# Mutating a minibinder against a Crp/Fnr family regulator

The target is a Crp/Fnr family transcriptional regulator from Candidatus Binatus sp.

Target sequence: MKSFQGSEGRMRLTNALISQPLIRDKDLAAAVEPYLKLDEIFSGTNLIKQGASDTDLFLILSGGFSVAINGNVVALKKAGEHVGEMAVVDPFAPRSASVTATSDSVVARITEHDFSALADRYPRLWRRIALELASRLRDGNSAVREKPGQAACG

Starting binder sequence: NSLEEEKKIFREELFELLKRRRDILVDKTPSSSQQADFFKILRAFFKIYKRFAESEEELEEMREVILEILKKNKSEAMAELLIELFRFR

Predicted complex (target, then binder):
Amino acid sequence: MKSFQGSEGRMRLTNALISQPLIRDKDLAAAVEPYLKLDEIFSGTNLIKQGASDTDLFLILSGGFSVAINGNVVALKKAGEHVGEMAVVDPFAPRSASVTATSDSVVARITEHDFSALADRYPRLWRRIALELASRLRDGNSAVREKPGQAACG
Amino acid sequence: NSLEEEKKIFREELFELLKRRRDILVDKTPSSSQQADFFKILRAFFKIYKRFAESEEELEEMREVILEILKKNKSEAMAELLIELFRFR
Repeated sequence: MKSFQGSEGRMRLTNALISQPLIRDKDLAAAVEPYLKLDEIFSGTNLIKQGASDTDLFLILSGGFSVAINGNVVALKKAGEHVGEMAVVDPFAPRSASVTATSDSVVARITEHDFSALADRYPRLWRRIALELASRLRDGNSAVREKPGQAACG
Repeated sequence: NSLEEEKKIFREELFELLKRRRDILVDKTPSSSQQADFFKILRAFFKIYKRFAESEEELEEMREVILEILKKNKSEAMAELLIELFRFR
């Protein structure tokens, strides 16, 4: 996707990152950016397959995705949200859901290794992940959420 | 120094968040599906804590909280969490 290249494209990427609740601030956006690989994901393409062993985290920059468990769509995700974060915390567990593009989309991919190293240097990343986990514990049912935009998928 | 201070504050928050959850979660008997999700989340929580704990004493405090939760939730499928609780950092 060319819209994120060049000096204007870099600015658009930074603004897209700041709009992510996981990133939020300019300093962290700048720290994360060098580790991101941007990928175009065409409608219908499977970004994450349930049962797989890959561990990348994906930030949704544009477009949208469905999250399905055992073939049943349980959530919709859109630009500004992320998917795959559980693999960053527990990289030996298989992917718990499939994530499929519902429209032509752009994602920023970061490896589990790089994200973890950054989060160790910027503890607020781990804090934000931990707050999401605490919210799931409070609700008492982390696997059956109907609300779109909930960031607890992976 | 600022990084070390931020880490300390986060460790305290994380510990208190889990303790608050312990008190709430022991009032419920989750289904087997909810138990599996619960243990996965609890394991993830401990793995984050291990990254910032500065002493074995801090790790032991968190282990004790988690073990108390496990006693009250009696589950055959706790093996991965138990292994993680005692794995080296």

All structures and binding effects here are computed, and only experiments could confirm them.

## L14Y, F38V, I48R and R51D

In binder helix 1, Leu14 grazes target Ala130. In helix 2, Phe38 meets target Leu137, Ile48 covers target Val89, Trp126 and Ala130, and Arg51 lies against target Trp126 while pairing with Asp120. What happens when all four change?

Result: The mutant is expected to be a far weaker binder than the start, which remains the current lead. No reliable complex emerges. Burying arginine in a hydrophobic patch and placing aspartate beside an acid are both plausible causes.

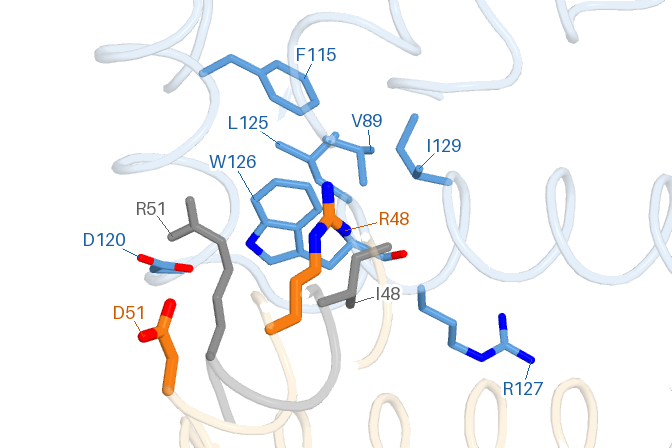
I48R and R51D overlaid on the earlier pose near target Val89, Asp120 and Trp126, with old side chains gray, new ones orange and target residues blue. Here and below, any dashes link polar atoms that lie close in one sampled model; the text goes by what most predictions agree on, which may be fewer bonds.

## E13L and L17F

On binder helix 1, Glu13 forms a salt bridge with target Arg127, and Leu17 brushes target Leu131 and Ala134. How does a more hydrophobic face fare?

Result: The calculation strongly disfavors it and finds no dependable pose. Leucine cannot balance the arginine's charge, and phenylalanine may crowd the target helix.

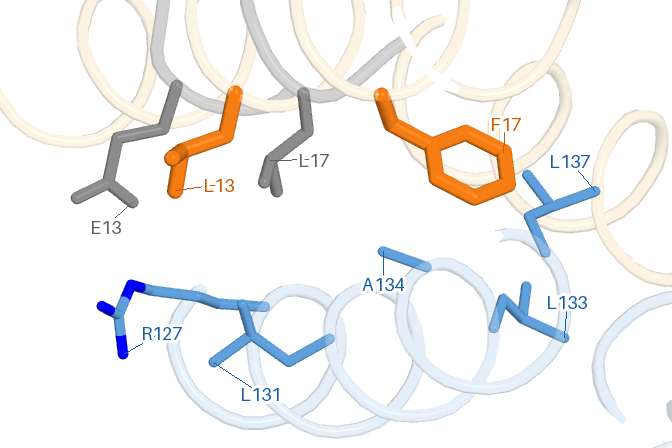
E13L and L17F overlaid on the earlier pose near target Arg127, Leu131 and Ala134.

## I24V, P30L and K47L

Binder Ile24 in helix 1 and Pro30 in the following loop have no stable target contacts, while Lys47 in helix 2 pairs with target Asp90. What do valine and two leucines do here?

Result: They are predicted to improve binding greatly, and this mutant becomes the current lead. Val24 reaches target Leu137, Leu30 meets target Asn141, and Leu47 rests on target Val89 and Asp90. Binder Asp37 also gains a salt bridge to target Arg136. Added packing may outweigh the lost lysine pairing, though no mutation can be credited alone.

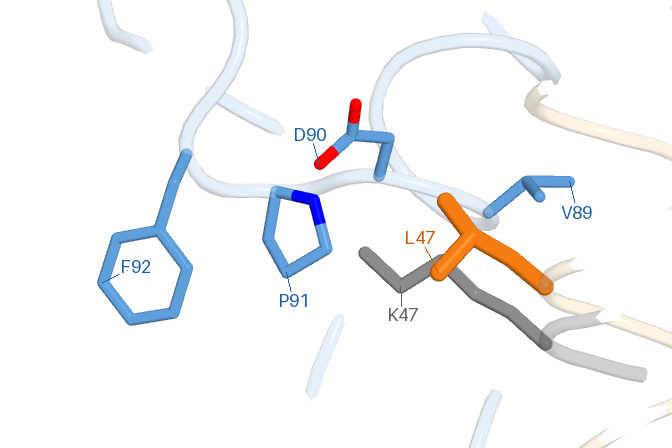
K47L beside target Val89 and Asp90.

## F38L, L47V and R51L

Along binder helix 2, Phe38 touches target Leu137, Leu47 touches target Val89 and Asp90, and Arg51 engages target Asp120 and Trp126. What follows from smaller, nonpolar replacements?

Result: Binding is predicted to be severely impaired, with no convincing pose. Shorter side chains may leave gaps, and leucine cannot form the arginine's salt bridge.

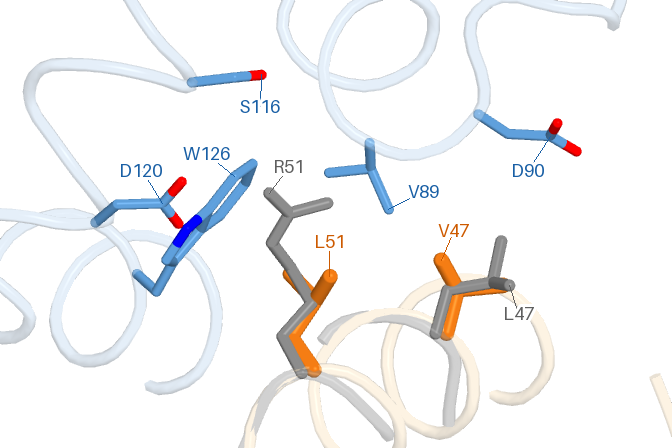
R51L and L47V near target Val89, Asp120 and Trp126.

## K7R and R51E

Binder Lys7, in helix 1, leans on target Pro123, and Arg51 pairs with target Asp120. What if the first keeps its charge and the second reverses it?

Result: This is predicted to be very harmful, and the binder cannot be placed reliably. Repulsion from target Asp120 is a likely contributor, although every mutant replacing Arg51 also carries other changes.

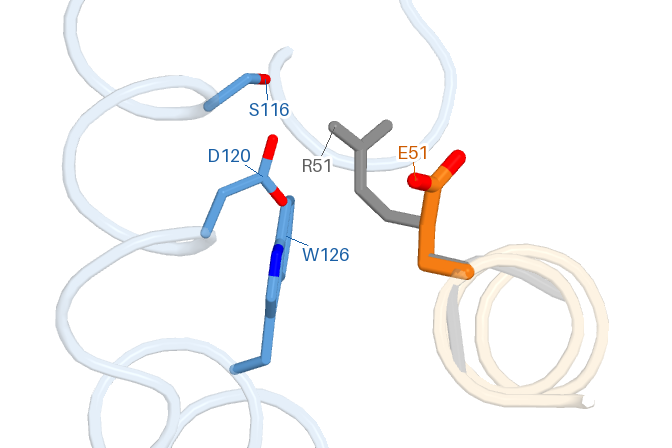
R51E near target Ser116, Asp120 and Trp126.

## Q34K and D37T

Early in binder helix 2, Gln34 skims target Val74 and Val144, while Asp37 pairs with target Arg136. How do lysine and threonine compare?

Result: The mutant is expected to be a much weaker binder. Lys34 only grazes target Gly140 and Asn141, and Thr37 has no lasting partner. Losing the salt bridge probably matters.

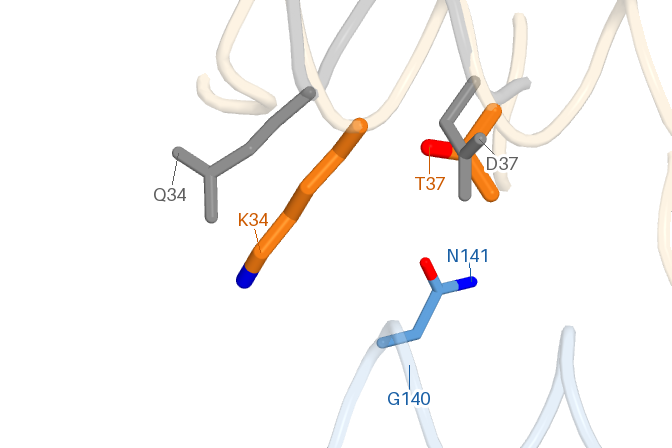
Q34K and D37T near target Gly140 and Asn141, with the old binder overlaid on the new pose.

## D27N and E60K

Binder loop residue Asp27 touches target Asn141, whereas Glu60 in helix 3 has no regular target partner. What comes of replacing both acids?

Result: The calculation favors the pair, which is carried into the current lead. Neither new residue holds a target contact, so the contacts do not explain the gain.

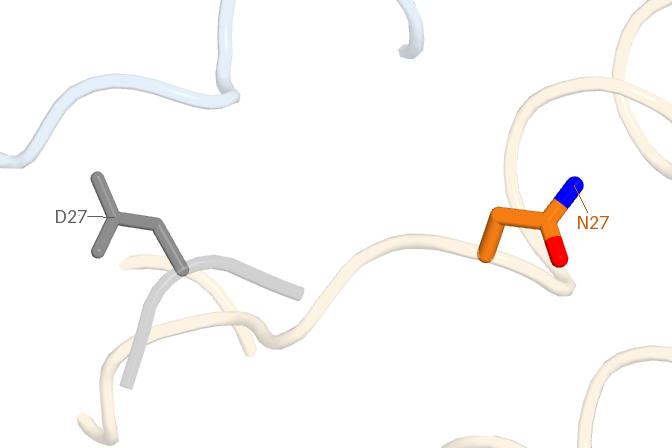
D27N, with the old binder overlaid on the new pose.

## F10D, K28L, Q34M and L47W

Binder Phe10, in helix 1, lies across target Pro123, Arg124 and Arg127. Loop residue Lys28 meets target Asn141, Gln34 brushes target Ala143, and Leu47 covers target Val89 and Asp90. How do an acid and three hydrophobic replacements perform?

Result: They are strongly disfavored by the calculation. Asp10 gains a salt bridge and backbone hydrogen bond to target Arg124, Leu28 adds target Leu137, and Met34 reaches target Val144, while Trp47 keeps only target Val89. These additions may not repay the loss of the phenylalanine ring.

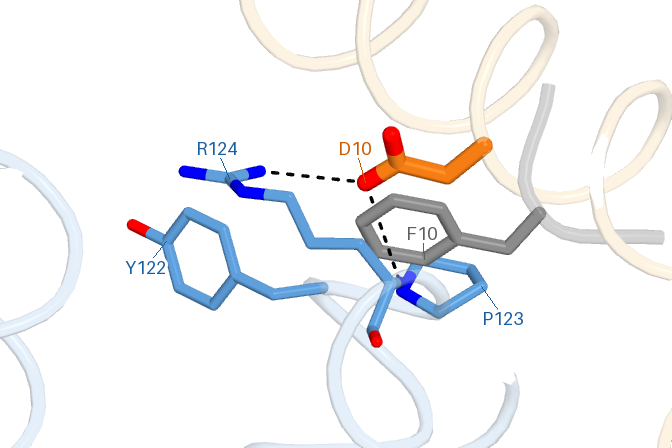
F10D near target Pro123 and Arg124, with the old binder overlaid on the new pose.

## F10Q, E13H and L42D

Binder Phe10 and Glu13 both engage target Arg127, and Leu42 in helix 2 touches target Leu137. What is the effect of glutamine, histidine and aspartate?

Result: A far weaker binder is expected, and no trustworthy pose appears. The mutations probably sacrifice ring packing and a salt bridge while pressing a charge against leucine.

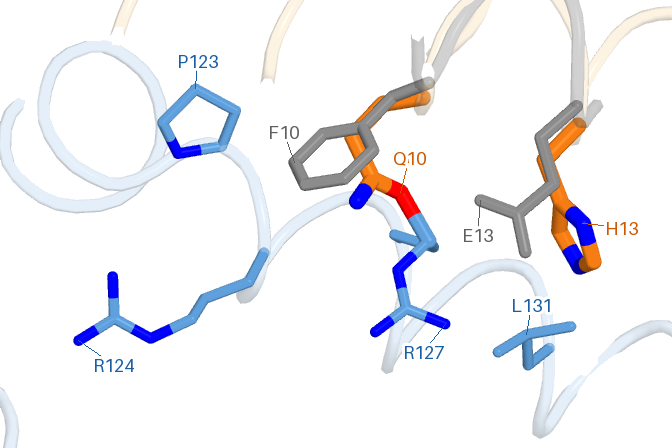
F10Q and E13H near target Pro123, Arg124 and Arg127.

## F10M, E13K, I41N and L47R

Binder Phe10 and Glu13 meet target Arg127, Ile41 in helix 2 nestles among target Leu133, Arg136 and Leu137, and Leu47 covers target Val89 and Asp90. Where does this combination lead?

Result: It is predicted to impair binding sharply. Met10 touches target Trp126 and Arg127, and Arg47 hydrogen-bonds to the backbone of target Val89. However, Lys13 scarcely reaches target Arg127, and Asn41 loses target Leu133, suggesting costs from like charges and poorer hydrophobic packing.

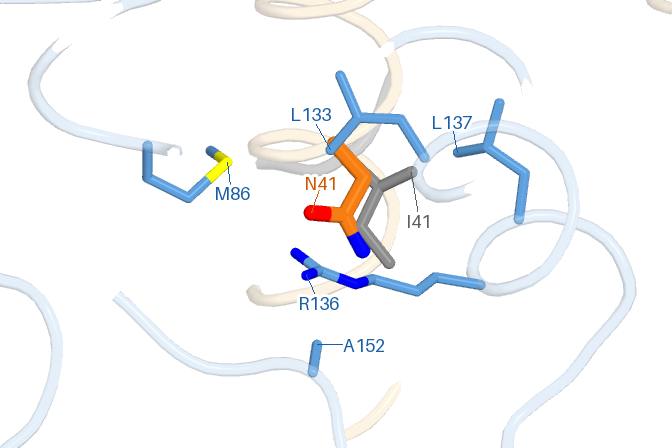
I41N among target Leu133, Arg136 and Leu137.

## Q34M and L47Y

Binder Gln34 lightly contacts target Ala143, and Leu47 sits on target Val89 and Asp90. What do methionine and tyrosine bring?

Result: The pair is predicted to be very harmful. Met34 settles against target Gly140 and Asn141, but Tyr47 retains only target Asp90. Like tryptophan, tyrosine may fit less well than leucine, although both mutants also contain Q34M.

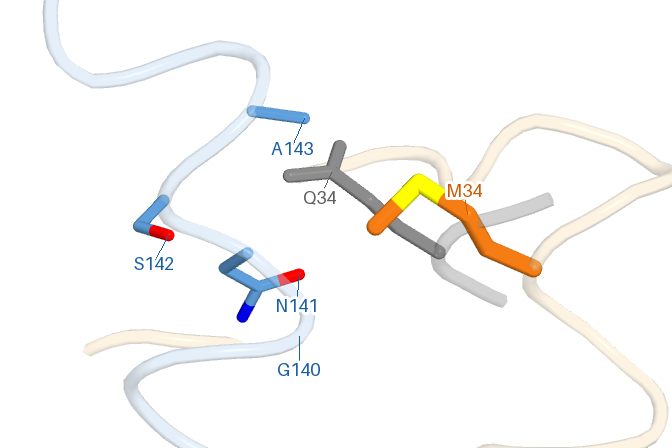
Q34M beside target Gly140 and Asn141.

## N1M, F39A, S75G and E76P

Binder Asn1 at the terminus, Phe39 in helix 2, Ser75 in a loop and Glu76 in helix 4 all lack persistent target contacts. What happens when they change together?

Result: The set is predicted to be helpful and joins the current lead. None of the new residues engages the target, although binder Leu17 gains target Leu131. An indirect effect on the fold is possible, but the contacts leave the cause open.

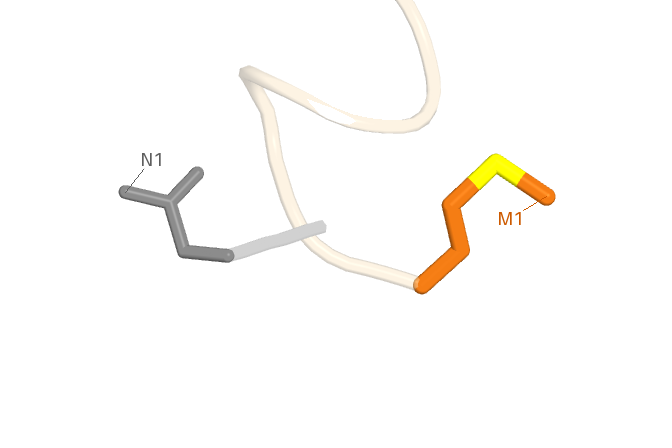
N1M, with the old binder overlaid on the new pose.

## L25R, K28L and F45L

Binder Leu25, in helix 1, touches target Leu137 and Asp139, and Lys28 now pairs with that aspartate. Phe45, in helix 2, covers target Ala130 and Ala134. How do their replacements fare?

Result: The calculation heavily disfavors them. Arg25 disengages and Leu28 moves to target Val144, while Leu45 keeps both alanines and adds target Leu133. The losses around target Asp139 may be the greater problem.

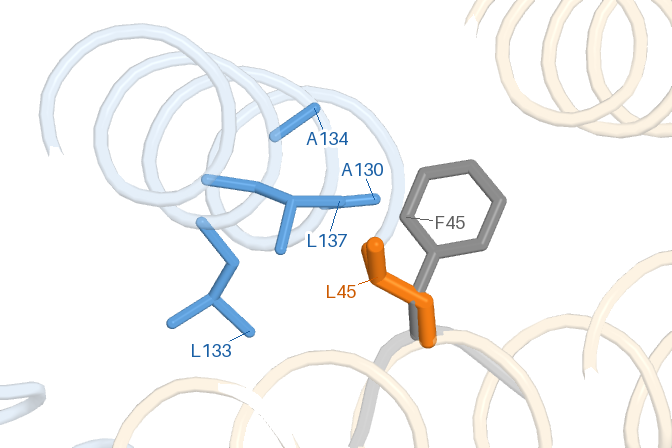
F45L near target Ala130, Leu133 and Ala134.

## R21A and F38V

Binder Arg21, in helix 1, hydrogen-bonds to the backbone of target Ala134 and, like Phe38, touches target Leu137. What does shortening both do?

Result: The mutant is expected to be a weaker binder, though by less than the other discarded mutants. Both new residues still reach target Leu137, which may cushion the loss of the hydrogen bond.

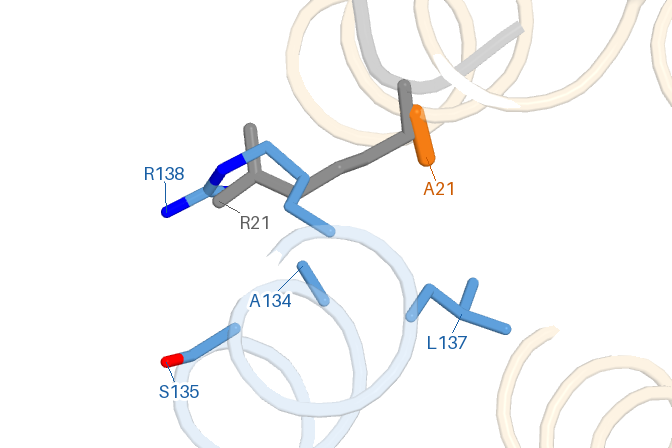
R21A near target Ala134 and Leu137.

## K28E, F38L and R43E

Binder Lys28 pairs with target Asp139, Phe38 meets target Leu137, and Arg43 in helix 2 pairs with target Asp90. What follows from two charge reversals and a leucine?

Result: Binding is predicted to be greatly impaired. Glu28 loses contact, Leu38 merely brushes target Leu137, and Glu43 sits close to target Asp90. Trading attraction for repulsion is a likely reason.

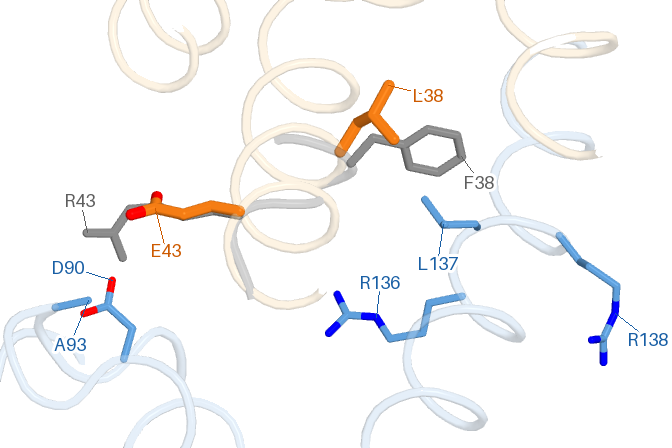
F38L and R43E near target Asp90 and Leu137.

## K28P, F38A, E80K and F88V

Binder Lys28 and Phe38 engage target Asp139 and Leu137, respectively. Glu80 in helix 4 and Phe88 in the tail have no consistent target partners. How does changing all four turn out?

Result: The calculation strongly disfavors this mutant. Pro28 makes no stable contact, Ala38 hardly reaches target Leu137, and the other two stay unengaged. The lost salt bridge and thinner packing probably contribute.

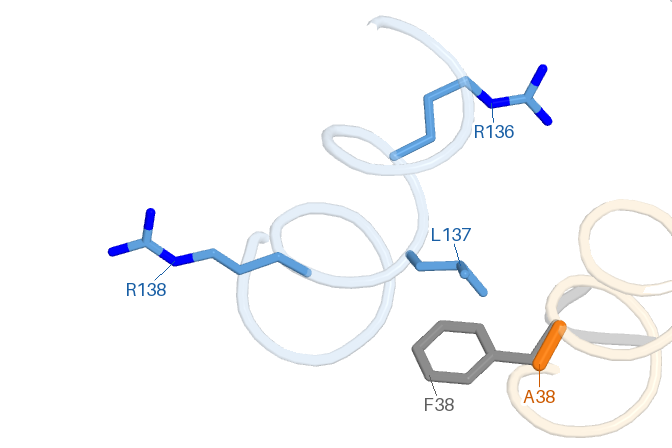
F38A near target Arg136, Leu137 and Arg138.

## L14Q, D37A, K40Y and A44K

Binder Leu14 touches target Ala130, and Asp37 pairs with target Arg136. In helix 2, Lys40 grazes target Met86 and Ser96, and Ala44 fits against target Met86 and Val89. What do these four mutations do?

Result: They are predicted to be highly harmful, leaving no credible pose, so the current lead stands. Lysine may be too large and charged for the alanine's place, and the salt bridge to target Arg136 can no longer form.

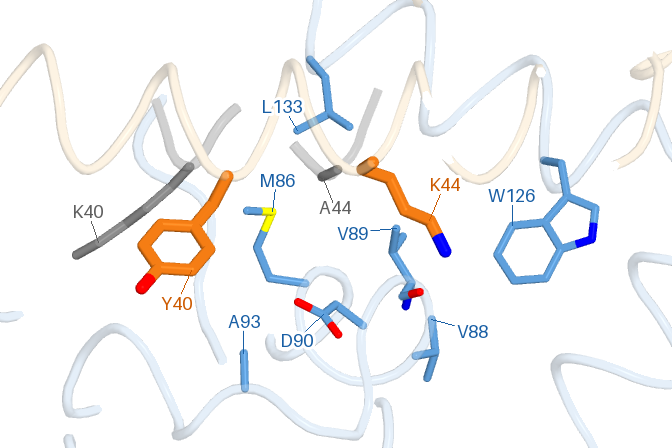
K40Y and A44K overlaid on the earlier pose near target Met86, Val89 and Asp90.

## What this target wants from a binder

The best design carries N1M, I24V, D27N, P30L, F39A, K47L, E60K, S75G and E76P, and is expected to be a much stronger binder than the start.

Final binder sequence: MSLEEEKKIFREELFELLKRRRDVLVNKTLSSSQQADFAKILRAFFLIYKRFAESEEELKEMREVILEILKKNKGPAMAELLIELFRFR

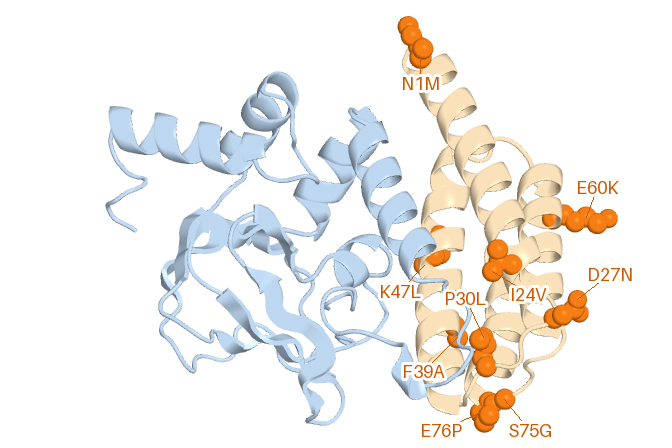
The final complex, with the target pale blue, the binder pale orange and side chains that differ from the start as orange spheres.

The predictions favor a hydrophobic face spanning two binder helices. Aromatic Phe10 and Phe52 cover the region around target Pro123, while Leu14, Phe45 and Ile48 surround target Ala130. Leu25, Phe38, Ile41 and Leu42 gather around target Leu137, and small Ala44 and aliphatic Leu47 suit target Val89.

Around this face, they favor complementary charges: binder Glu13 and Asp37 opposite target Arg127 and Arg136, and binder Lys28, Arg43 and Arg51 opposite target Asp139, Asp90 and Asp120. Binder Arg21 adds a hydrogen bond to the target backbone.

Because mutations come in groups, individual preferences remain inferences. Overall, the predictions favor keeping those charge pairs and avoiding polar residues within the hydrophobic face, smaller side chains at binder position 38, and aromatic rings at position 47.